Client: The target is a GerMN domain-containing protein from a Clostridiaceae bacterium, possibly one domain of it: MQKIDIYLLKTIKDNVCIFPVSLECLNLNEDNLQGEIIKNLGANSQNQGLFSEVPNNLKLIGSSIKGDLLTLNFDIGIDHYGGTQREYGMIKQILYSMKQINGVDRVMFLVDGEVKDLMEGTDISKPIPIPSNINDIVDI

The starting design is a 75-residue minibinder: MSEVERYIFKLLRYVADEVRRDGDVRPARFRRFDLVFSRAVQEKADARGVSDEEFKAYMRLYSSLFKRLVAELRA

In silico complex, binder last:
């Protein structure tokens, strides 16, 4: 039985913080790991007082790894989204959750195969580094 | 004014009233308001079945007005 780590959000007093949750995942392999991570980020919109800003209908069309760069290609449905802090939270959750992939240090986001800004204007036109210390409490 | 627009202004009025009542202008508080209320606006627009173009306009309107309100309340 294999496990994946996903990062979910929790409000602690006045702060929104990010925390890992380990889930058991059947038939996990190197070809489906990124898809399982995205799927579980969306499917666990509520888990033991933790929540997710990753939509449960977010679709990962494909992914690839080249050197230390993970490229994630999302369906155009990601444009059906709004809220500056929600968008920031979604990006952080995805970045933190991808650190578990061996050799990956940066993430490039594509929407329907192309580079574009997200709905709230978050600049995803260049690879975004995954923070090296993902175990700290993070205020988003 | 549409139902979604009225809902946006209702939420922003609530934020303004709460901040003016207790004077708490910490950035973390506004981030929490944004998380909760942007989701609420999206859900309201989805329930009304608005077009994709209208949806994007509502979310941009909300975000623009919220940012302006925060700047005003923290001035």
């Amino acid at each position: 039985m294999q496990k994946i780590d996903i990062y979910l959000l929790k409000t602690i007093k006045d702060n929104v913080c990010i925390f890992p949750v380990s889930l058991e995942c059947l038939n996990l392999n190197e070809d489906n790991l990124q898809g399982e991570i995205i799927k579980n980020l969306g499917a666990n919109s509520q888990n033991q007082g933790l929540f997710s800003e990753v939509p449960n209908n977010l679709k990962l069309i494909g992914s690839s790894i080249k050197g230390d760069l993970l490229t994630l290609n999302f369906d155009i449905g990601i444009d059906h989204y709004g809220g500056t802090q929600r968008e920031y939270g979604m990006i952080k959750q995805i970045l933190y959750s991808m650190k578990q992939i061996n050799g990956v240090d940066r993430v490039m986001f594509l929407v329907d195969g192309e580079v574009k800004d997200l709905m709230e204007g978050t600049d995803i036109s260049k690879p975004i580094p995954i923070p090296s210390n993902i175990n700290d409490i993070v205020d988003i | 004014m549409s139902e979604v627009e009225r809902y946006i202004f209702k939420l922003l009025r609530y934020v303004a009233d709460e901040v003016r009542r207790d004077g708490d202008v910490r950035p973390a508080r506004f981030r929490r308001f944004d998380l909760v209320f942007s989701r609420a606006v999206q859900e309201k627009a989805d329930a009304r079945g608005v077009s994709d173009e209208e949806f994007k306009a509502y979310m941009r309107l909300y975000s623009s007005l919220f940012k302006r309100l925060v700047a005003e309340l923290r001035a």

Where do they meet?

Consultant: The binder's second helix lies along target residues V16, E53, Q85 and R86, while its third covers the D79–G82 stretch, M119 and E120. All structures and outcomes here are computed, and none has been checked by experiment.

Client: The first round is R31K. The binder's R31, in helix 2, rests against target Q85 and forms a salt bridge with D139. What happens?

Consultant: Predicted affinity increases, so this becomes the running best. K31 keeps the Q85 contact but drops the salt bridge, which suggests that charge pair is dispensable and a less bulky side chain suits the spot.

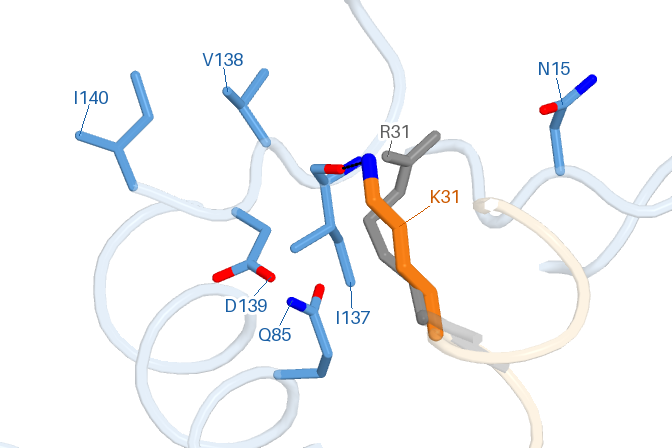
R31K near target Q85 and D139, with the old side chain gray, the new one orange and target residues blue. Here and below, any dashes link polar atoms that lie close in one sampled model; a bond that most other predictions lack is treated as absent in the text.

Client: Next come S38L and F55M. S38, in helix 2, grazes target G82, G83 and R86; F55, in helix 3, leans on H80 and Y81.

Consultant: The pair scores far below the running best, and the complex cannot be modelled reliably. Leucine may crowd the glycine loop, or methionine may be a poor substitute for an aromatic ring; the two effects cannot be separated.

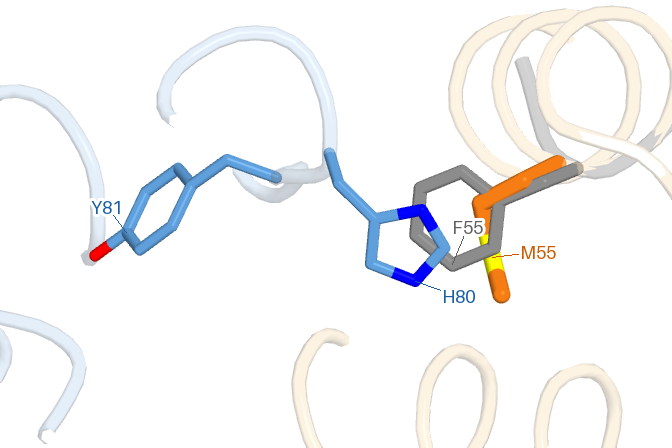
F55M, laid onto the earlier design's pose, beside target H80 and Y81.

Client: What about R32Y? In the running best, this helix 2 arginine lies against target D14, forming a salt bridge and a hydrogen bond to its backbone.

Consultant: That swap is expected to reduce affinity. Tyrosine touches T11 instead and gives up D14. A neutral ring probably cannot replace a positive charge beside an aspartate.

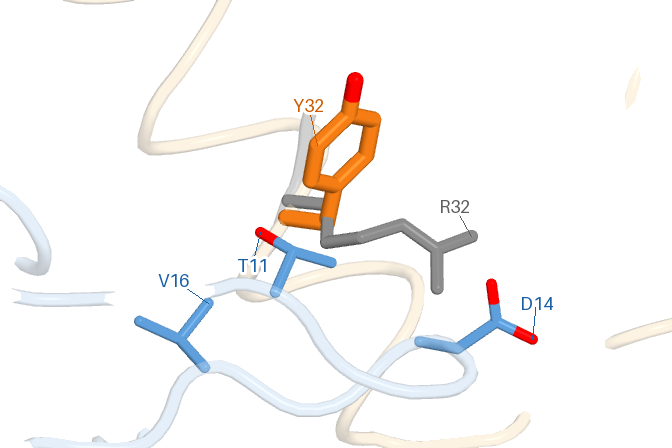
R32Y among target T11, D14 and V16.

Client: Now R26E with K31T. The binder's loop residue R26 makes a salt bridge with target D14, and K31 touches Q85.

Consultant: Together they are predicted to be advantageous, and both carry forward in the new running best. E26 has no lasting target contact, but T31 nestles against V16, Q85 and I140, and binder K67 now reaches T84. Short, branched threonine plausibly suits those nonpolar neighbours, though neither swap can be credited alone.

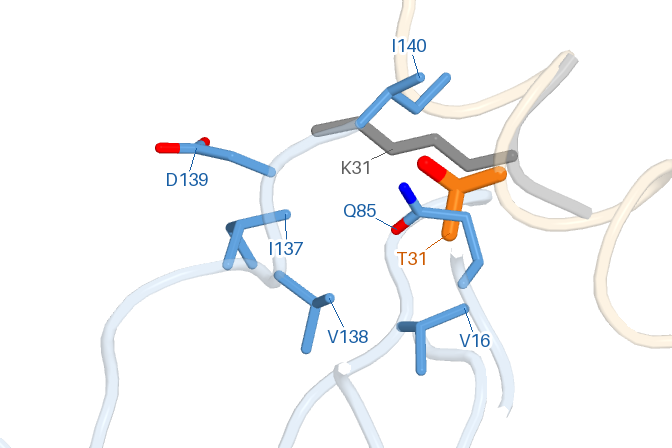
K31T with target V16, Q85 and I140.

Client: And L35W? The binder's L35, in helix 2, sits among target V16, F51, E53, Q85 and R86.

Consultant: Predicted affinity decreases sharply, and the binder's placement becomes uncertain. Tryptophan is probably too large for a space that leucine already fills.

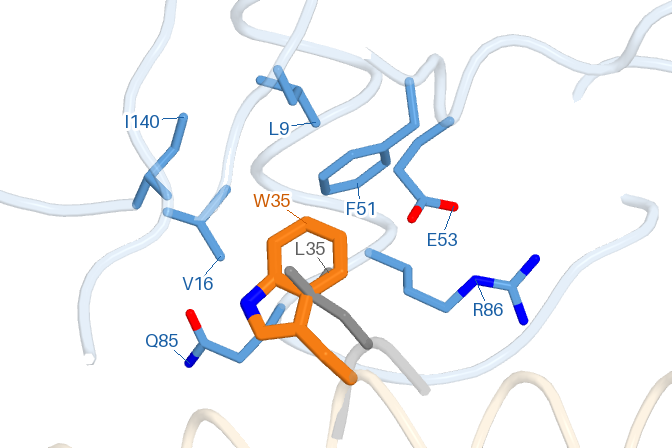
L35W amid target V16, F51, E53, Q85 and R86.

Client: How does T31W fare, replacing the threonine that touches target V16, Q85 and I140?

Consultant: It scores far below the running best, with no dependable binding arrangement. Taken with the arginine, lysine and threonine versions, this suggests position 31 favors a compact side chain.

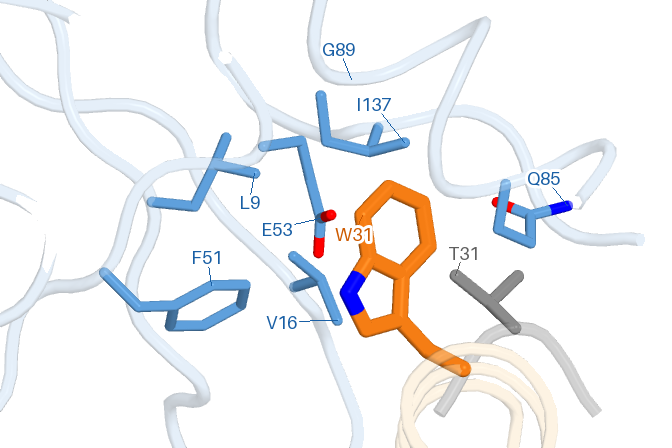
T31W near target V16, F51 and Q85.

Client: This round is F30W. F30 belongs to helix 2 and makes no consistent contact with the target.

Consultant: The swap is predicted to be damaging. W30 stays off the target too, so contacts don't explain the result.

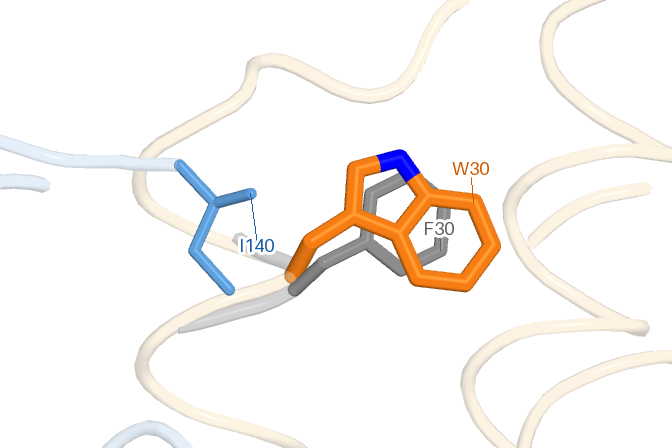
F30W shown with target I140.

Client: Over in helix 3, R60 lies against target M119. What does R60Q do?

Consultant: It is expected to reduce affinity greatly. Glutamine still touches M119, leaving the drop unexplained by contacts. Losing a positive charge near acidic target residues such as E120 might matter, but that is conjecture.

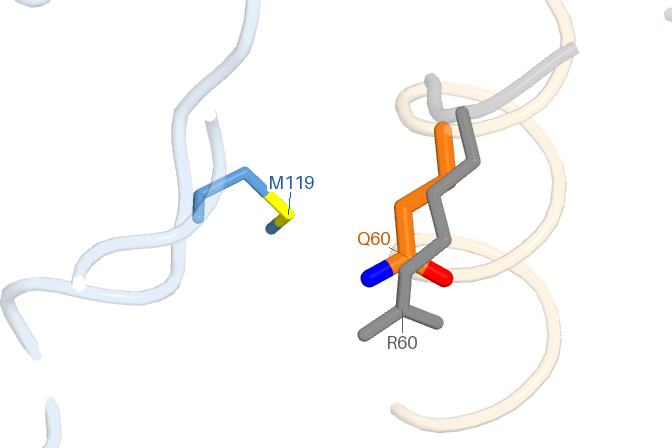
R60Q beside target M119.

Client: Its neighbour M59 rests on target G82. What about M59R?

Consultant: That is predicted to be severely damaging, and no trustworthy complex emerges. Glycine leaves its backbone open to close packing, which flexible, nonpolar methionine can supply. Arginine would likely force a bulky charge into that tight space.

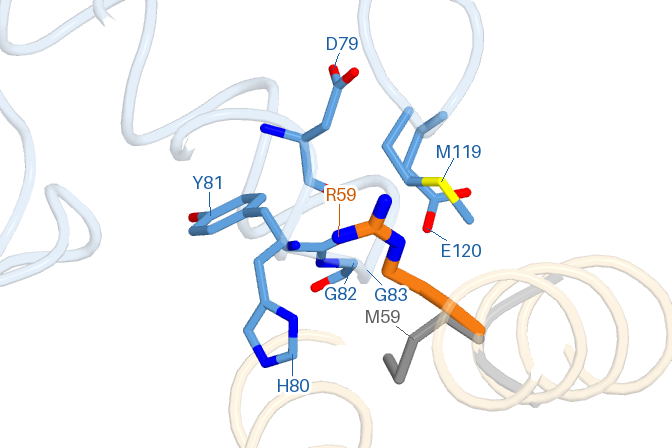
M59R, laid onto the earlier design's pose, near target H80, Y81, G82 and G83.

Client: Now F30W together with L35F. F30 is off the interface, while L35 touches target V16, F51, E53, Q85 and R86.

Consultant: Predicted affinity decreases steeply. F35 keeps those neighbours and adds L9, and W30 remains clear of the target. However, binder R32 gains T11 while losing its hydrogen bond to D14, and K67 leaves T84. F30W alone costs less, so the ring at 35 probably adds harm, perhaps by nudging the binder out of place.

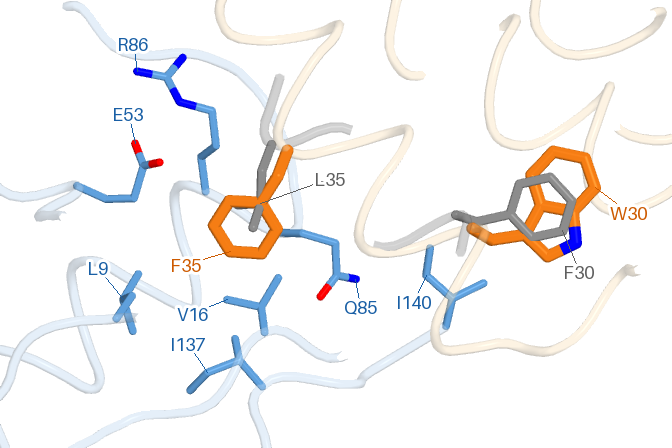
L35F, made together with F30W, among target L9, V16, E53, Q85 and R86.

Client: What if that leucine, with target E53 and R86 among its neighbours, changes through L35R?

Consultant: The variant scores far below the running best and cannot be placed with confidence. Although E53 offers an opposite charge, arginine would also face R86 and nonpolar V16 and F51, probably a poor home for it.

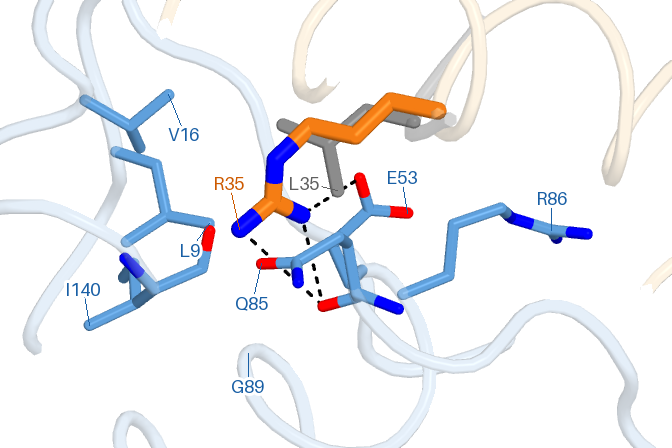
L35R near target V16, E53, Q85 and R86.

Client: Next is S38Q by itself, at the serine that brushes target G82, G83 and R86.

Consultant: A large decrease in affinity is predicted, with the pose left unresolved. Both longer replacements, leucine and glutamine, appear in heavily penalized designs, and this one isolates the position. There seems to be very little room against the glycine loop.

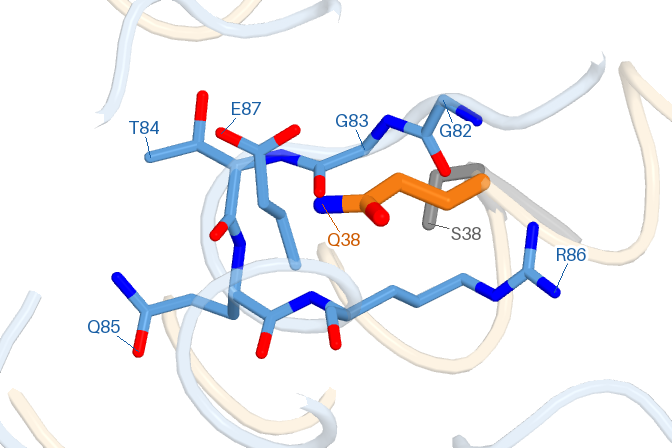
S38Q, laid onto the earlier design's pose, beside target G82, G83 and R86.

Client: How about L35Y with F55L? L35 occupies the patch around target V16 and F51, and F55 contacts H80 and Y81.

Consultant: The combination is predicted to be very damaging, and its binding geometry is unreliable. Tyrosine may overfill the patch, as other rings seem to, while leucine may lose aromatic packing at 55. The blame cannot be divided.

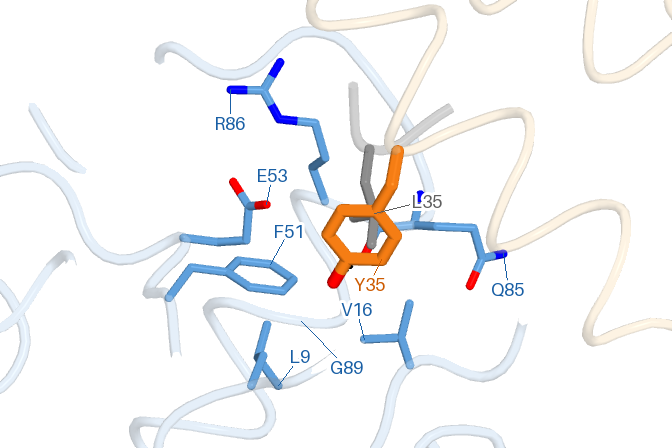
L35Y among target V16, F51, E53, Q85 and R86.

Client: Then R39Q. This helix 2 arginine makes a salt bridge with target E53, hydrogen-bonds to the S52 backbone and lies against R86, despite their like charges.

Consultant: Predicted affinity decreases greatly. Q39 keeps only the R86 contact. Elsewhere, binder Q42 gains a hydrogen bond to the G82 backbone and K67 loses T84. The links to E53 and S52 apparently outweigh any repulsion from R86.

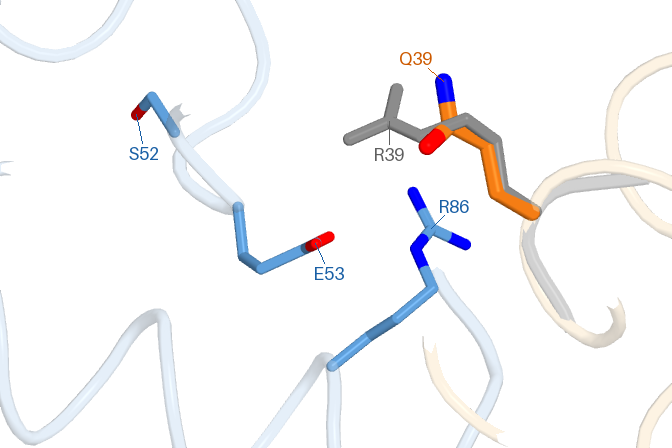
R39Q with target S52, E53 and R86.

Client: This round pairs F30V with R32S. F30 has no regular target partner, and R32 holds target D14.

Consultant: It scores far below the running best. S32 retains the backbone hydrogen bond to D14 but loses the salt bridge and packing, and V30 makes no stable target contact. The missing charge is a plausible cause, though valine could also unsettle the binder's helix.

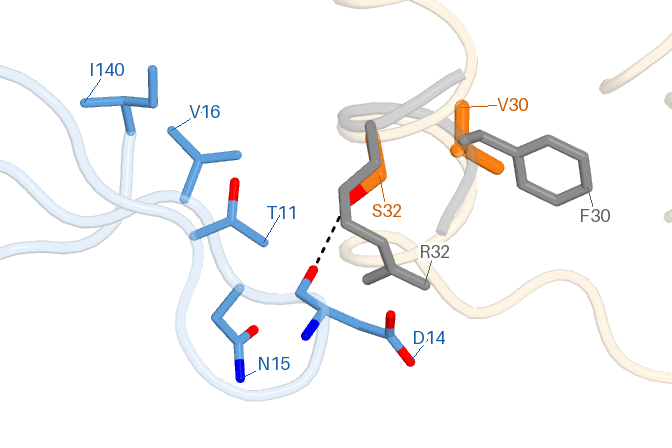
R32S, made together with F30V, near target T11, D14 and V16.

Client: What of R32M with K67L? R32 pairs with target D14, and K67, in helix 3, touches T84.

Consultant: These swaps are expected to reduce affinity substantially. M32 only skims T11 and V16, L67 hardly reaches T84, and binder Q42 picks up Y81. Every replacement at 32 forfeits the D14 salt bridge, a likely common cause, but K67L may contribute here.

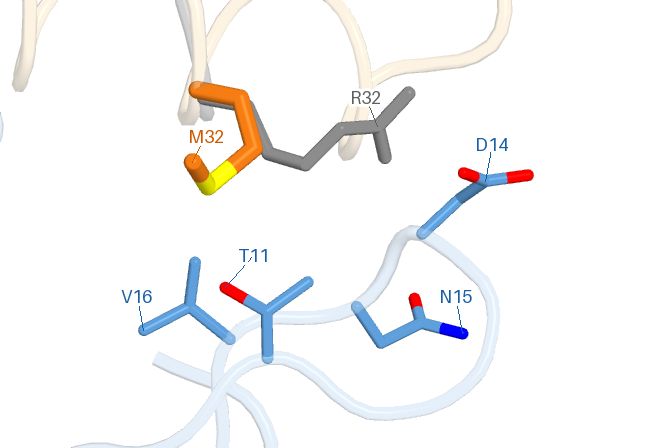
R32M near target T11, D14 and V16.

Client: And L35G, removing the side chain that meets target V16, F51, E53, Q85 and R86?

Consultant: It is predicted to be highly damaging, and the binder finds no convincing position. Glycine presumably leaves a cavity and loosens the helix. With larger and charged replacements also faring poorly, leucine seems to match this space in both size and chemistry.

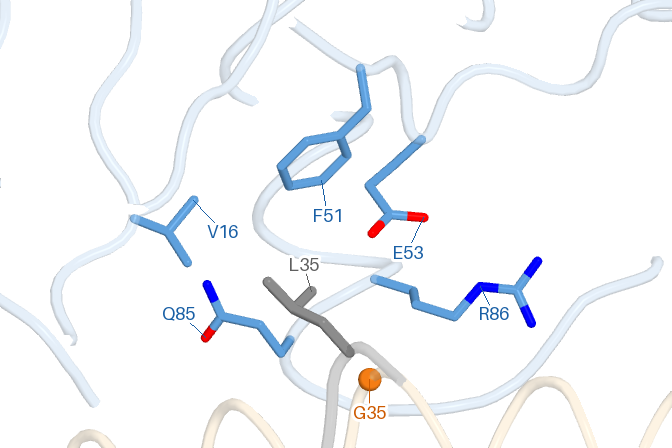
L35G amid target V16, F51, E53, Q85 and R86.

Client: Which design is best overall?

Consultant: The one from round four, which differs from the start by R26E and R31T. It scores far above the starting design, and its interface is predicted with confidence.

Its sequence is: MSEVERYIFKLLRYVADEVRRDGDVEPARFTRFDLVFSRAVQEKADARGVSDEEFKAYMRLYSSLFKRLVAELRA

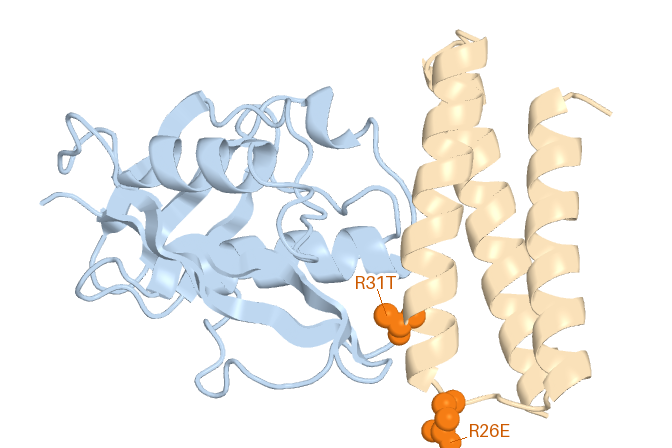
The final complex, with the target pale blue, the binder pale orange and side chains that differ from the start as orange spheres.

Client: So what does this target want from a binder?

Consultant: In helix 2, the predictions favor leucine at 35 against target V16 and F51, a compact residue such as threonine at 31 beside V16, Q85 and I140, and a small serine at 38 by the glycine loop. They favor arginines at 32 and 39, pairing with target D14 and E53.

In helix 3, they favor methionine at 59 over target G82 and arginine at 60 by M119. Binder F55, against H80 and Y81, and K67, against T84, look worth keeping, though neither is changed alone. Binder D34, Q42, D46, K56 and S63 supply further polar contacts that no swap probes.

The predictions argue against extra bulk at 31, 35 or 38, glycine at 35, arginine at 35 or 59, and neutralizing the arginines at 32, 39 or 60. They also favor leaving F30 in place, even though it sits off the interface.